# Substitutions in a minibinder against a Zymomonas mobilis nitrogenase-associated protein

Target sequence, which may be a single domain of the protein: MAVVNFFGKPTCRGNRRQREILESSGHTILFHNILEQPWTEKTLAPFLGMLPPKEWFNRAAVRVKSGEVIPDELTASQAMHLILEDHALLRRPLLESEDIRQVGWNPEAVDKWLGLRPDQDHGSEACAHPKHKNIA

Starting binder, 88 residues: SDEEFRERFLRFARQLESLARYENPDNPEYNEKQRQEILEALAEFLEKNRGYSKGSKYYKEYRELLKRLEKSKDFRELIELLRRLVRR

Structure prediction before any mutation:
């Protein structure tokens, strides 16, 4: 059993399902609304760490889909500035437990890290809503 | 066992204390919401582990501690109390 900080969007079906998977696996979830979280570079940088800046973004965000924001063209400094200005650009969920962090949802990685119920789909598409991706 | 219960509770409390990094000095409503969530998580932990901890002196002590934590005036005071607990 772990305590997990889950930063997500309350109305996102994908984020709600991911939380349910973690809770059903015996973990305690402290849910944070990622859009309202008082992010600073100091609090975001530990999550975003060694990821390329293009992987920091919610590709379903309006400004990304419209082409206003092009993640692949941004430096880390530019990307951080944009995300701090507009939290909707930030990839979801962010997960944290005991100073280990992950960006997005990878059920295989989460299983290795925290453990998931063995009778759940181990991230196979058969049990998930494939159109409800962590980035959406 | 008593020692297993104590170790699990303290590990849980330590993780909750780490939420201090997310305090928002400009949003007291957000901080109060976090304070309530921490208190609810502690209460839920103790209730879920009641059968496991039956007869444990630590269970009774931590139920009394939770009552004191509930009297904290704000998020910062709650975190300070948790910090003292996890240091022992």
């Amino acid at each position: 059993m772990a305590v997990v900080n889950f930063f997500g969007k309350p109305t996102c079906r994908g984020n709600r399902r991911q939380r349910e998977i973690l809770e059903s696996s015996g973990h305690t979830i402290l849910f944070h609304n990622i859009l309202e979280q008082p992010w600073t570079e100091k609090t975001l940088a530990p999550f975003l760490g060694m990821l390329p800046p293009k992987e920091w973004f919610n590709r379903a965000a309006v400004r990304v889909k419209s082409g206003e924001v092009i993640p692949d063209e941004l430096t880390a400094s530019q990307a951080m500035h944009l995300i701090l200005e507009d939290h909707a650009l930030l990839r979801r969920p962010l997960l944290e437990s005991e100073d280990i962090r992950q960006v997005g949802w990878n059920p295989e990685a989460v299983d290795k890290w925290l453990g998931l119920r063995p009778d759940q789909d181990h991230g196979s598409e058969a049990c998930a809503h494939p159109k409800h991706k962590n980035i959406a | 066992s008593d020692e297993e219960f104590r170790e699990r509770f303290l590990r849980f409390a330590r993780q909750l204390e780490s939420l201090a990094r997310y305090e928002n000095p400009d949003n007291p409503e957000y901080n109060e919401k976090q304070r309530q969530e921490i208190l609810e998580a502690l209460a839920e932990f103790l209730e879920k582990n009641r059968g496991y901890s039956k007869g444990s002196k630590y269970y009774k002590e931590y139920r009394e501690l939770l009552k004191r934590l509930e009297k904290s005036k704000d998020f910062r005071e709650l975190i300070e109390l948790l910090r003292r607990l996890v240091r022992r």

The target site combines strand residues, including Val3, Asn5, Phe7, Leu30 to His32 and Glu96, with helical Glu36 and loop residues Gln37, Pro38, Glu98 and Asp99. The binder meets it with helix 1, the following loop and helix 2. All structures and binding effects here are computed, with none measured. Each round modifies the reference, meaning the best design so far.

## Round 1: F12Y

Binder Phe12, in helix 1, packs against target Val3. With tyrosine there, predicted binding is weaker. The model finds no reliable binding arrangement, so the cause is uncertain, though a hydroxyl may be poorly accommodated at this nonpolar contact.

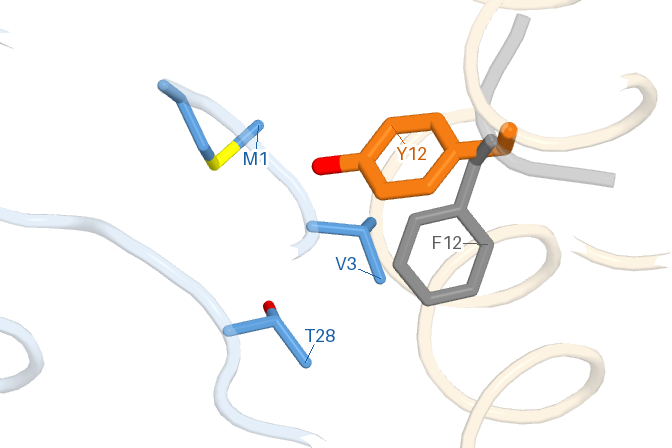
F12Y near target Met1, Val3 and Thr28, with the old side chain gray, the new one orange and target residues blue. Dashes in these pictures mark polar contacts in a single prediction; the discussion ignores those that don't recur across predictions.

## Round 2: Q15Y

Binder Gln15, a turn further along, hydrogen-bonds to the backbone of target Val3 and lies against Val3 and Glu98. Tyrosine is inferior by the score. Again the binder cannot be placed confidently; losing the amide that pairs with the strand is a plausible cause.

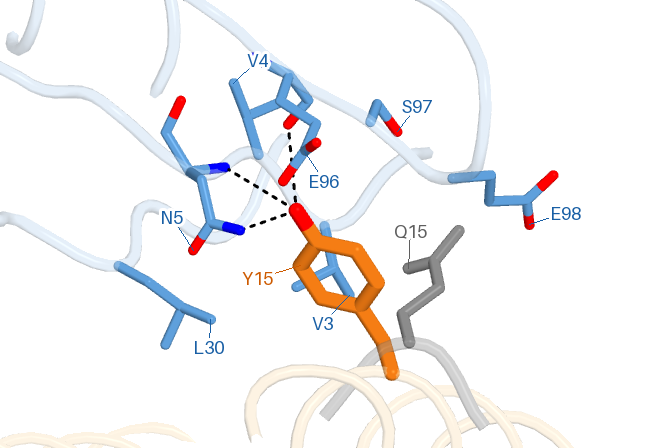
Q15Y with target Val3, Asn5, Leu30 and Glu98.

## Round 3: E37Q

Binder Glu37, in helix 2, only grazes target Phe31. With glutamine, the modelled interface improves greatly, and this design becomes the reference.

The new side chain hydrogen-bonds to the target's Phe31 backbone and packs on its Leu30, while binder Tyr30 gains packing against target Gln37. Glutamine has glutamate's reach but is neutral and can donate a hydrogen bond, which probably suits an exposed strand edge.

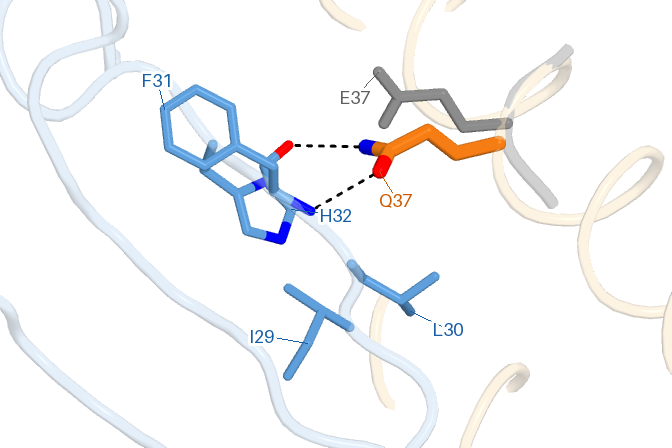
E37Q beside target Ile29, Leu30, Phe31 and His32.

## Round 4: Q15W

Tryptophan replaces binder Gln15, the partner of the target's Val3 backbone. Predicted binding is much weaker. The indole rests on target Val3, Asn5 and Glu98, but the backbone bond disappears and binder Phe12 loses contact with target Thr28. Extra surface apparently cannot replace a well-placed amide.

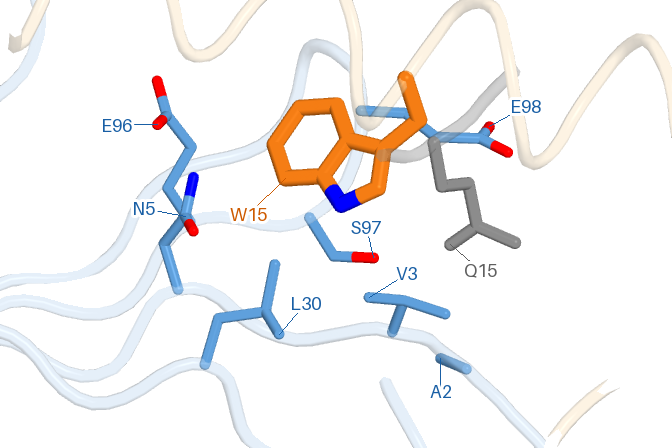
Q15W among target Val3, Asn5 and Glu98.

## Round 5: L19F + Q37N

Binder Leu19, in helix 1, and binder Gln37 both touch target Leu30, and Gln37 also bonds to the Phe31 backbone. The pair of substitutions is computed to be strongly unfavorable.

Phe19 packs on target Asn5 instead, while Asn37 scarcely reaches the strand. Asparagine may be too short for the hydrogen bond, but this round cannot divide the blame.

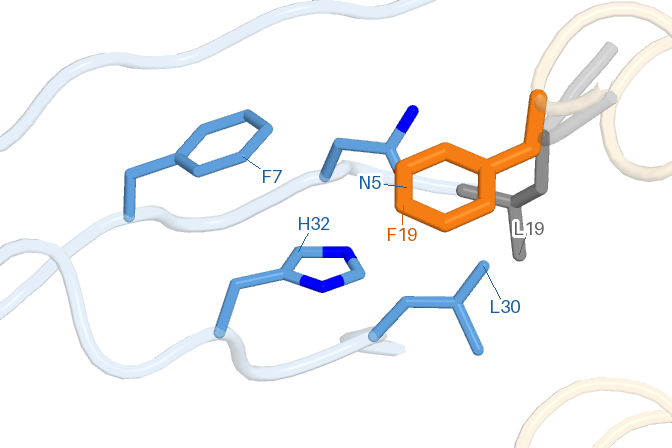
L19F with target Asn5, Phe7, Leu30 and His32.

## Round 6: R21Q

Binder Arg21, in helix 1, forms salt bridges with target Glu96 and Asp99, despite the positive target Arg101 nearby. With glutamine, the modelled interface deteriorates sharply. Gln21 only brushes target Thr43 and Glu96, and binder Gln15 loses its backbone bond. This acidic patch seems to call for a positive charge.

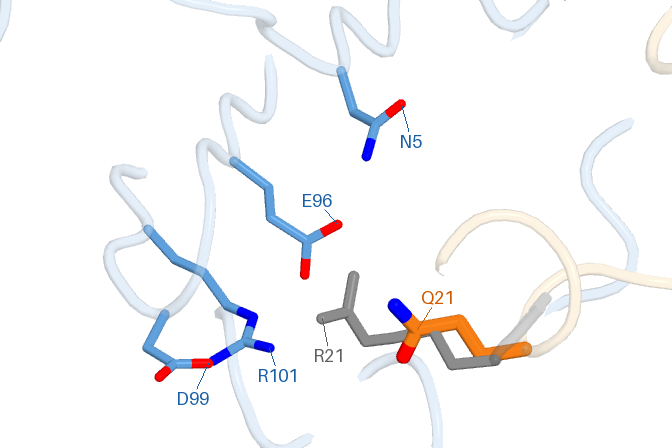
R21Q facing target Glu96, Asp99 and Arg101.

## Round 7: R8L + R21N

In helix 1, binder Arg8 has no lasting target contact, whereas Arg21 pairs with Glu96 and Asp99. The variant is inferior by the score. Leu8 and Asn21 make only glancing contact with target Met1 and Thr43, respectively. The missing salt bridges probably outweigh a new hydrogen bond from binder Tyr30 to target His32, although neither substitution is isolated.

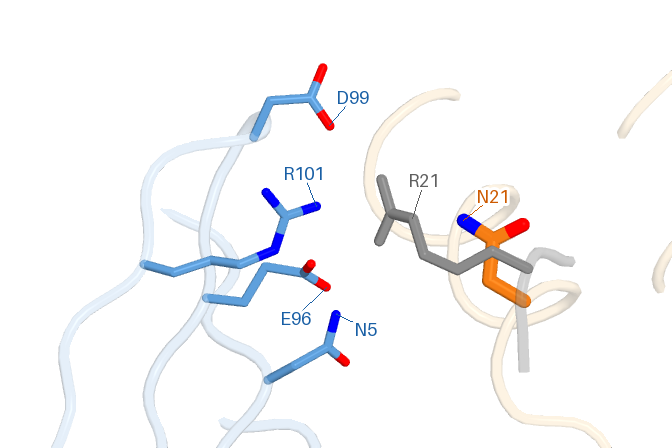
R21N near target Glu96, Asp99 and Arg101.

## Round 8: N24I

Binder Asn24, in the loop between the helices, sits against target Pro38. Isoleucine is computed to be unfavorable. It holds no steady contact, although binder Pro25 takes up packing on Pro38 and binder Gln15 bonds to target Glu98. A branched, nonpolar residue may suit this loop's shape less well, but the contacts do not settle it.

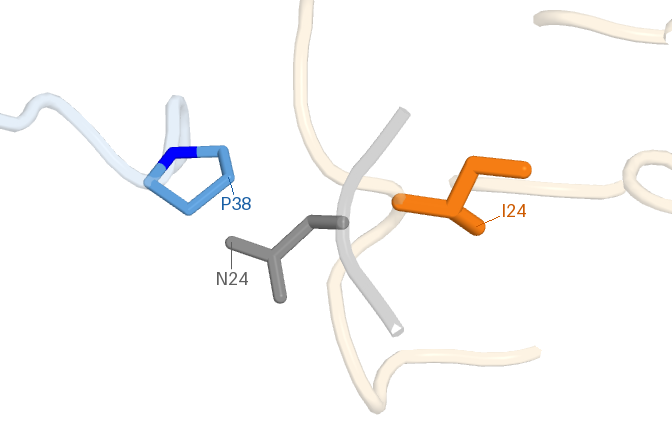
N24I next to target Pro38.

## Round 9: R21E + K33R

Binder Arg21 bridges to target Glu96 and Asp99, and binder Lys33, in helix 2, lightly touches target Glu36. Predicted binding is weaker after the two substitutions. Arg33 gains a salt bridge with Glu36, but Glu21 puts negative charge beside Glu96, and binder Gln15 loses its backbone bond. The charge reversal is the likelier liability.

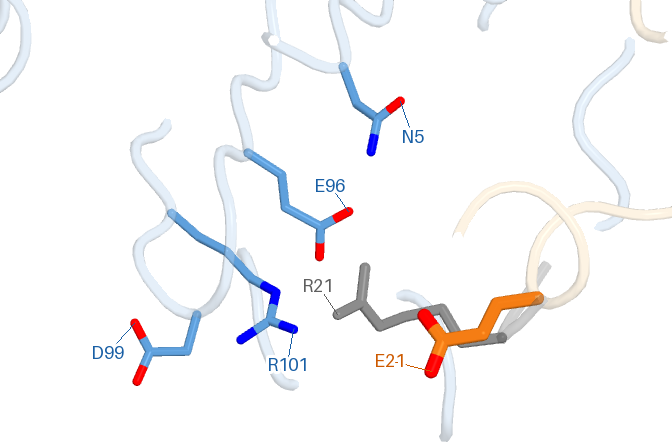
R21E with target Glu96, Asp99 and Arg101.

## Round 10: L19Y + Q37H

These substitutions replace binder Leu19 and Gln37, which share target Leu30, with Gln37 also bonding to the Phe31 backbone. The result is far inferior by the score.

Tyr19 packs and hydrogen-bonds with target His32, and His37 retains the backbone bond. However, neither packs on Leu30, and binder Gln15 and Tyr22 lose packing on target Glu98 and Glu96, respectively. The rings may disturb how the helices sit, with each one's share unknown.

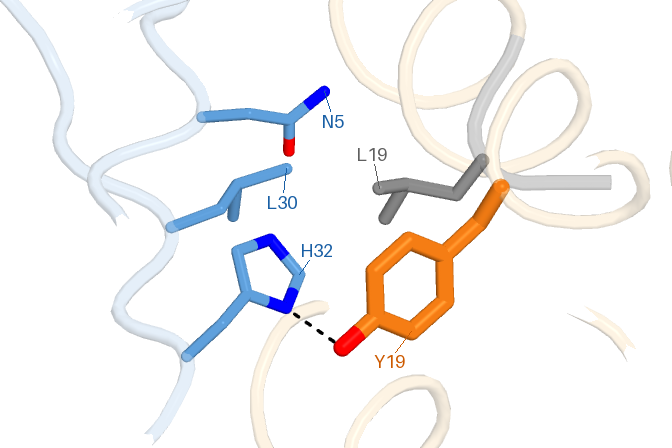
L19Y among target Asn5, Leu30 and His32.

## Round 11: R21E

Glutamate now replaces binder Arg21, the partner of target Glu96 and Asp99, on its own. The modelled interface deteriorates severely. Glu21 just skims target Thr43, and both the salt bridges and binder Gln15's backbone bond are gone. Since round 9 fared less badly, K33R may have offset some of the damage there.

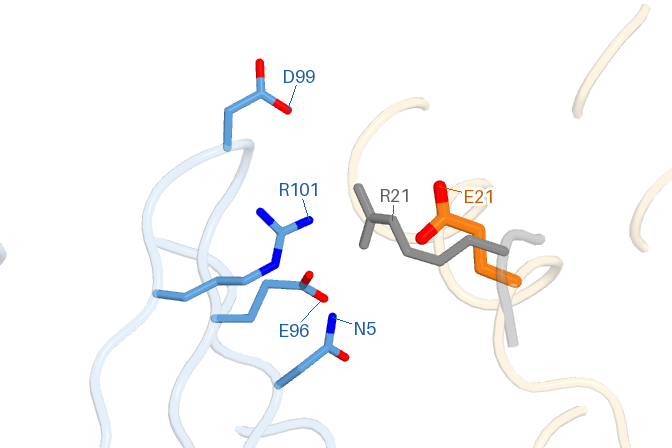
R21E alongside target Asn5, Glu96, Asp99 and Arg101.

## Round 12: Q15E

Binder Gln15, bonded to the target's Val3 backbone and resting on Glu98, becomes its acidic counterpart. This is computed to be unfavorable. Glu15 keeps the packing but loses the hydrogen bond and brings like charge close to Glu98. Together with the aromatic variants, it suggests that the amide matters beyond filling space.

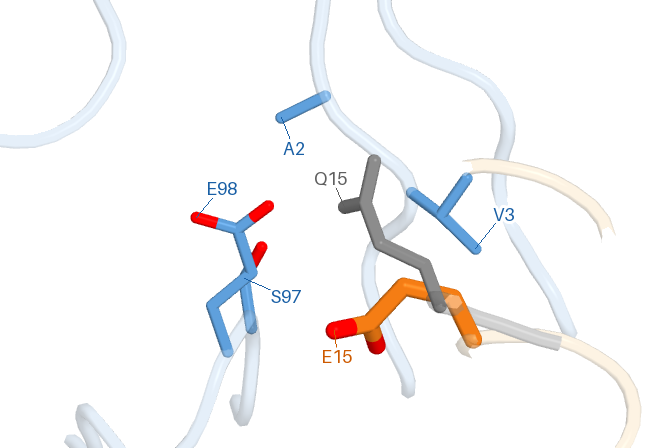
Q15E near target Val3 and Glu98.

## Round 13: L19F

Binder Leu19, which packs on target Leu30, becomes phenylalanine with Gln37 left intact. Predicted binding is weaker. The ring contacts target Leu30 and His32, and the binder's Tyr22 and Tyr30 rearrange their contacts, so added bulk may shift the fit. The larger loss in round 5 suggests that Q37N carried its own cost.

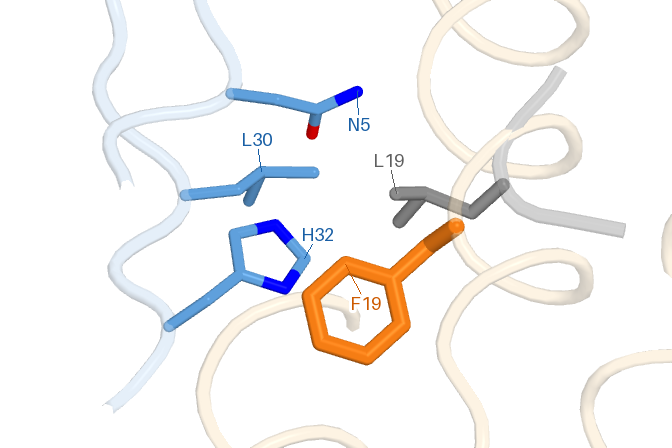
L19F beside target Asn5, Leu30 and His32.

## Round 14: Y30R

Binder Tyr30, in helix 2, hydrogen-bonds to target Gln37 and packs on Gln37 and Pro38. Arginine is inferior by the score. It preserves a hydrogen bond to Gln37 but not the packing, perhaps because a flexible, charged chain covers this loop less well than a flat ring.

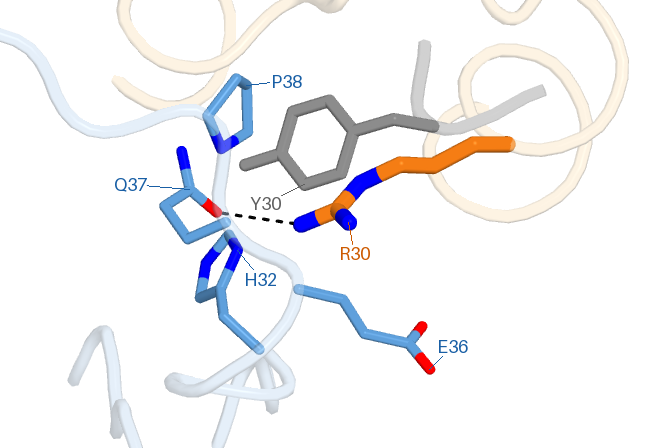
Y30R with target His32, Glu36, Gln37 and Pro38.

## Round 15: R8V + R21A

Binder Arg8, without a stable target partner, becomes valine, and Arg21, salt-bridged to target Glu96 and Asp99, becomes alanine. Predicted binding is far weaker. Neither new residue engages the target consistently. Valine's effect is not isolated, but the result fits the other designs lacking Arg21 and its salt bridges.

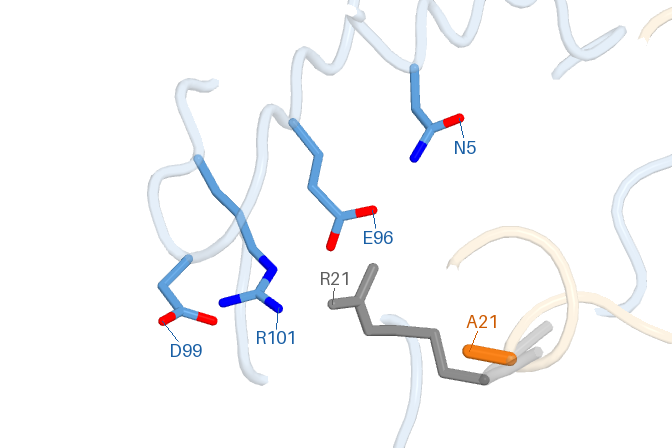
R21A opposite target Glu96, Asp99 and Arg101.

## Round 16: L19G

Glycine removes the side chain of binder Leu19, which rests on target Leu30. The modelled interface improves, and this design becomes the reference.

Gly19 itself makes little contact, but binder Ser18 now hydrogen-bonds to target Asn5, and binder Tyr22 packs on Asn5 and His32. This comes despite Tyr22 leaving target Thr43 and binder Tyr30 losing its packing on target Gln37 and Pro38. Although glycine usually destabilizes helices, the freed space may let helix 1 settle closer, consistent with the poor showing of rings here.

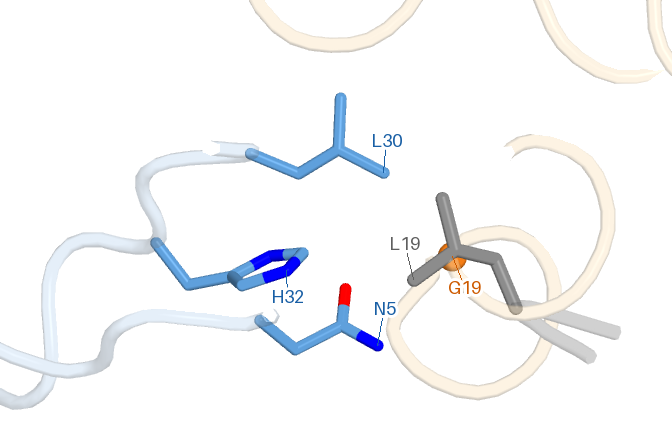
L19G with target Asn5, Leu30 and His32.

## Round 17: E17L + K33D

In the current reference, neither binder Glu17, in helix 1, nor Lys33, in helix 2, has a persistent target contact. The double variant is superior by the score and becomes the reference.

Leu17 still has no regular partner, Asp33 merely grazes target Phe31, and binder Gln37 stops packing on target Leu30. These contacts do not explain the gain, and neither substitution can be credited alone.

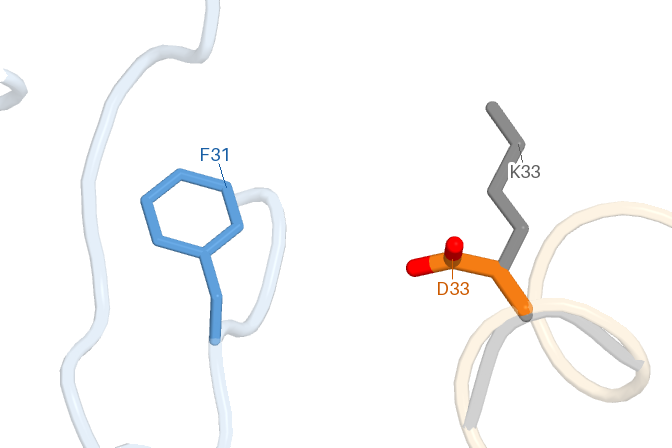
K33D near target Phe31.

## Round 18: N27K

Binder Asn27, in the loop, makes marginal contact with target Glu36. With lysine, predicted binding is essentially unchanged, so the reference stays. Lys27 is just as loosely engaged and forms no salt bridge, suggesting that a nearby opposite charge is not enough.

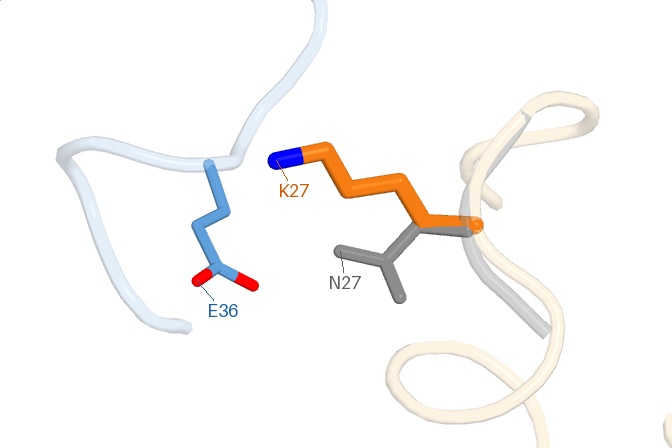
N27K beside target Glu36.

## Round 19: Q34F

Binder Gln34, in helix 2, hydrogen-bonds to target His32 and the Phe31 backbone. Phenylalanine is computed to be unfavorable. It packs on target Leu30 and His32 but cannot make those bonds, and nonpolar contact seems an inadequate replacement along this strand.

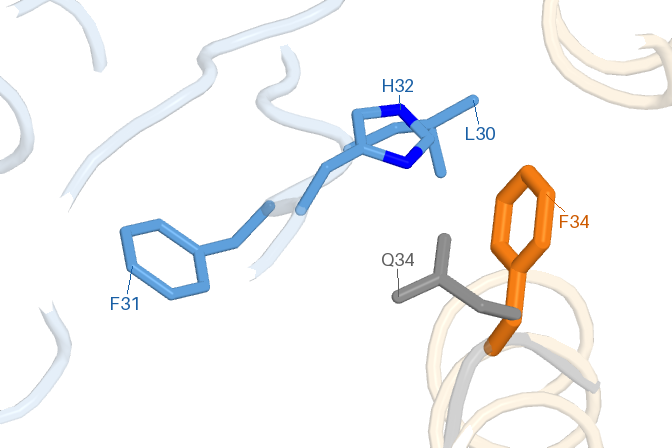
Q34F against target Leu30, Phe31 and His32.

## The resulting design

The best design overall comes from round 17 and carries E17L + L19G + K33D + E37Q. Its interface is modelled with confidence, and its predicted binding is much stronger than that of the starting binder.

Final sequence: SDEEFRERFLRFARQLLSGARYENPDNPEYNEDQRQQILEALAEFLEKNRGYSKGSKYYKEYRELLKRLEKSKDFRELIELLRRLVRR

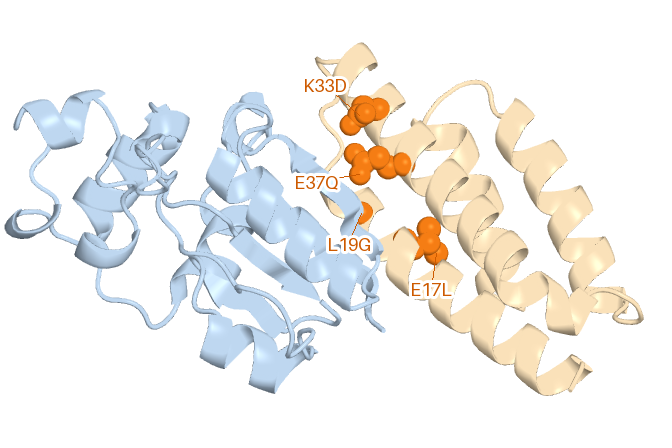
The final complex, with the target pale blue, the binder pale orange and side chains that differ from the start as orange spheres.

## What this target wants from a binder

The predictions favor neutral amides along the target's strands. Binder Gln15 bonds to the Val3 backbone, and binder Gln34 and Gln37 bond to the Phe31 backbone. They also favor a long, positive side chain at binder position 21, where arginine pairs with target Glu96 in the final model.

Around these polar anchors, the preferred design keeps aromatic packing: binder Phe12 on target Met1, Val3 and Thr28, and binder Tyr30 against target Glu36, with a hydrogen bond to Gln37. Binder Asn24 holds the loop against target Glu36 and Pro38. Binder Leu16 covers target Val3 and Leu30, and Tyr22 spreads across Asn5, Phe7, His32, Gln37 and Glu96, though neither was varied. At position 19 the model prefers glycine, apparently leaving room for its neighbors. Leu17 and Asp33 are supported only as a pair.

The predictions argue against glutamate at binder positions 15 and 37, aromatic rings at 15, 19 and 34, tyrosine at 12, isoleucine at 24, arginine at 30, and neutral or acidic replacements for Arg21.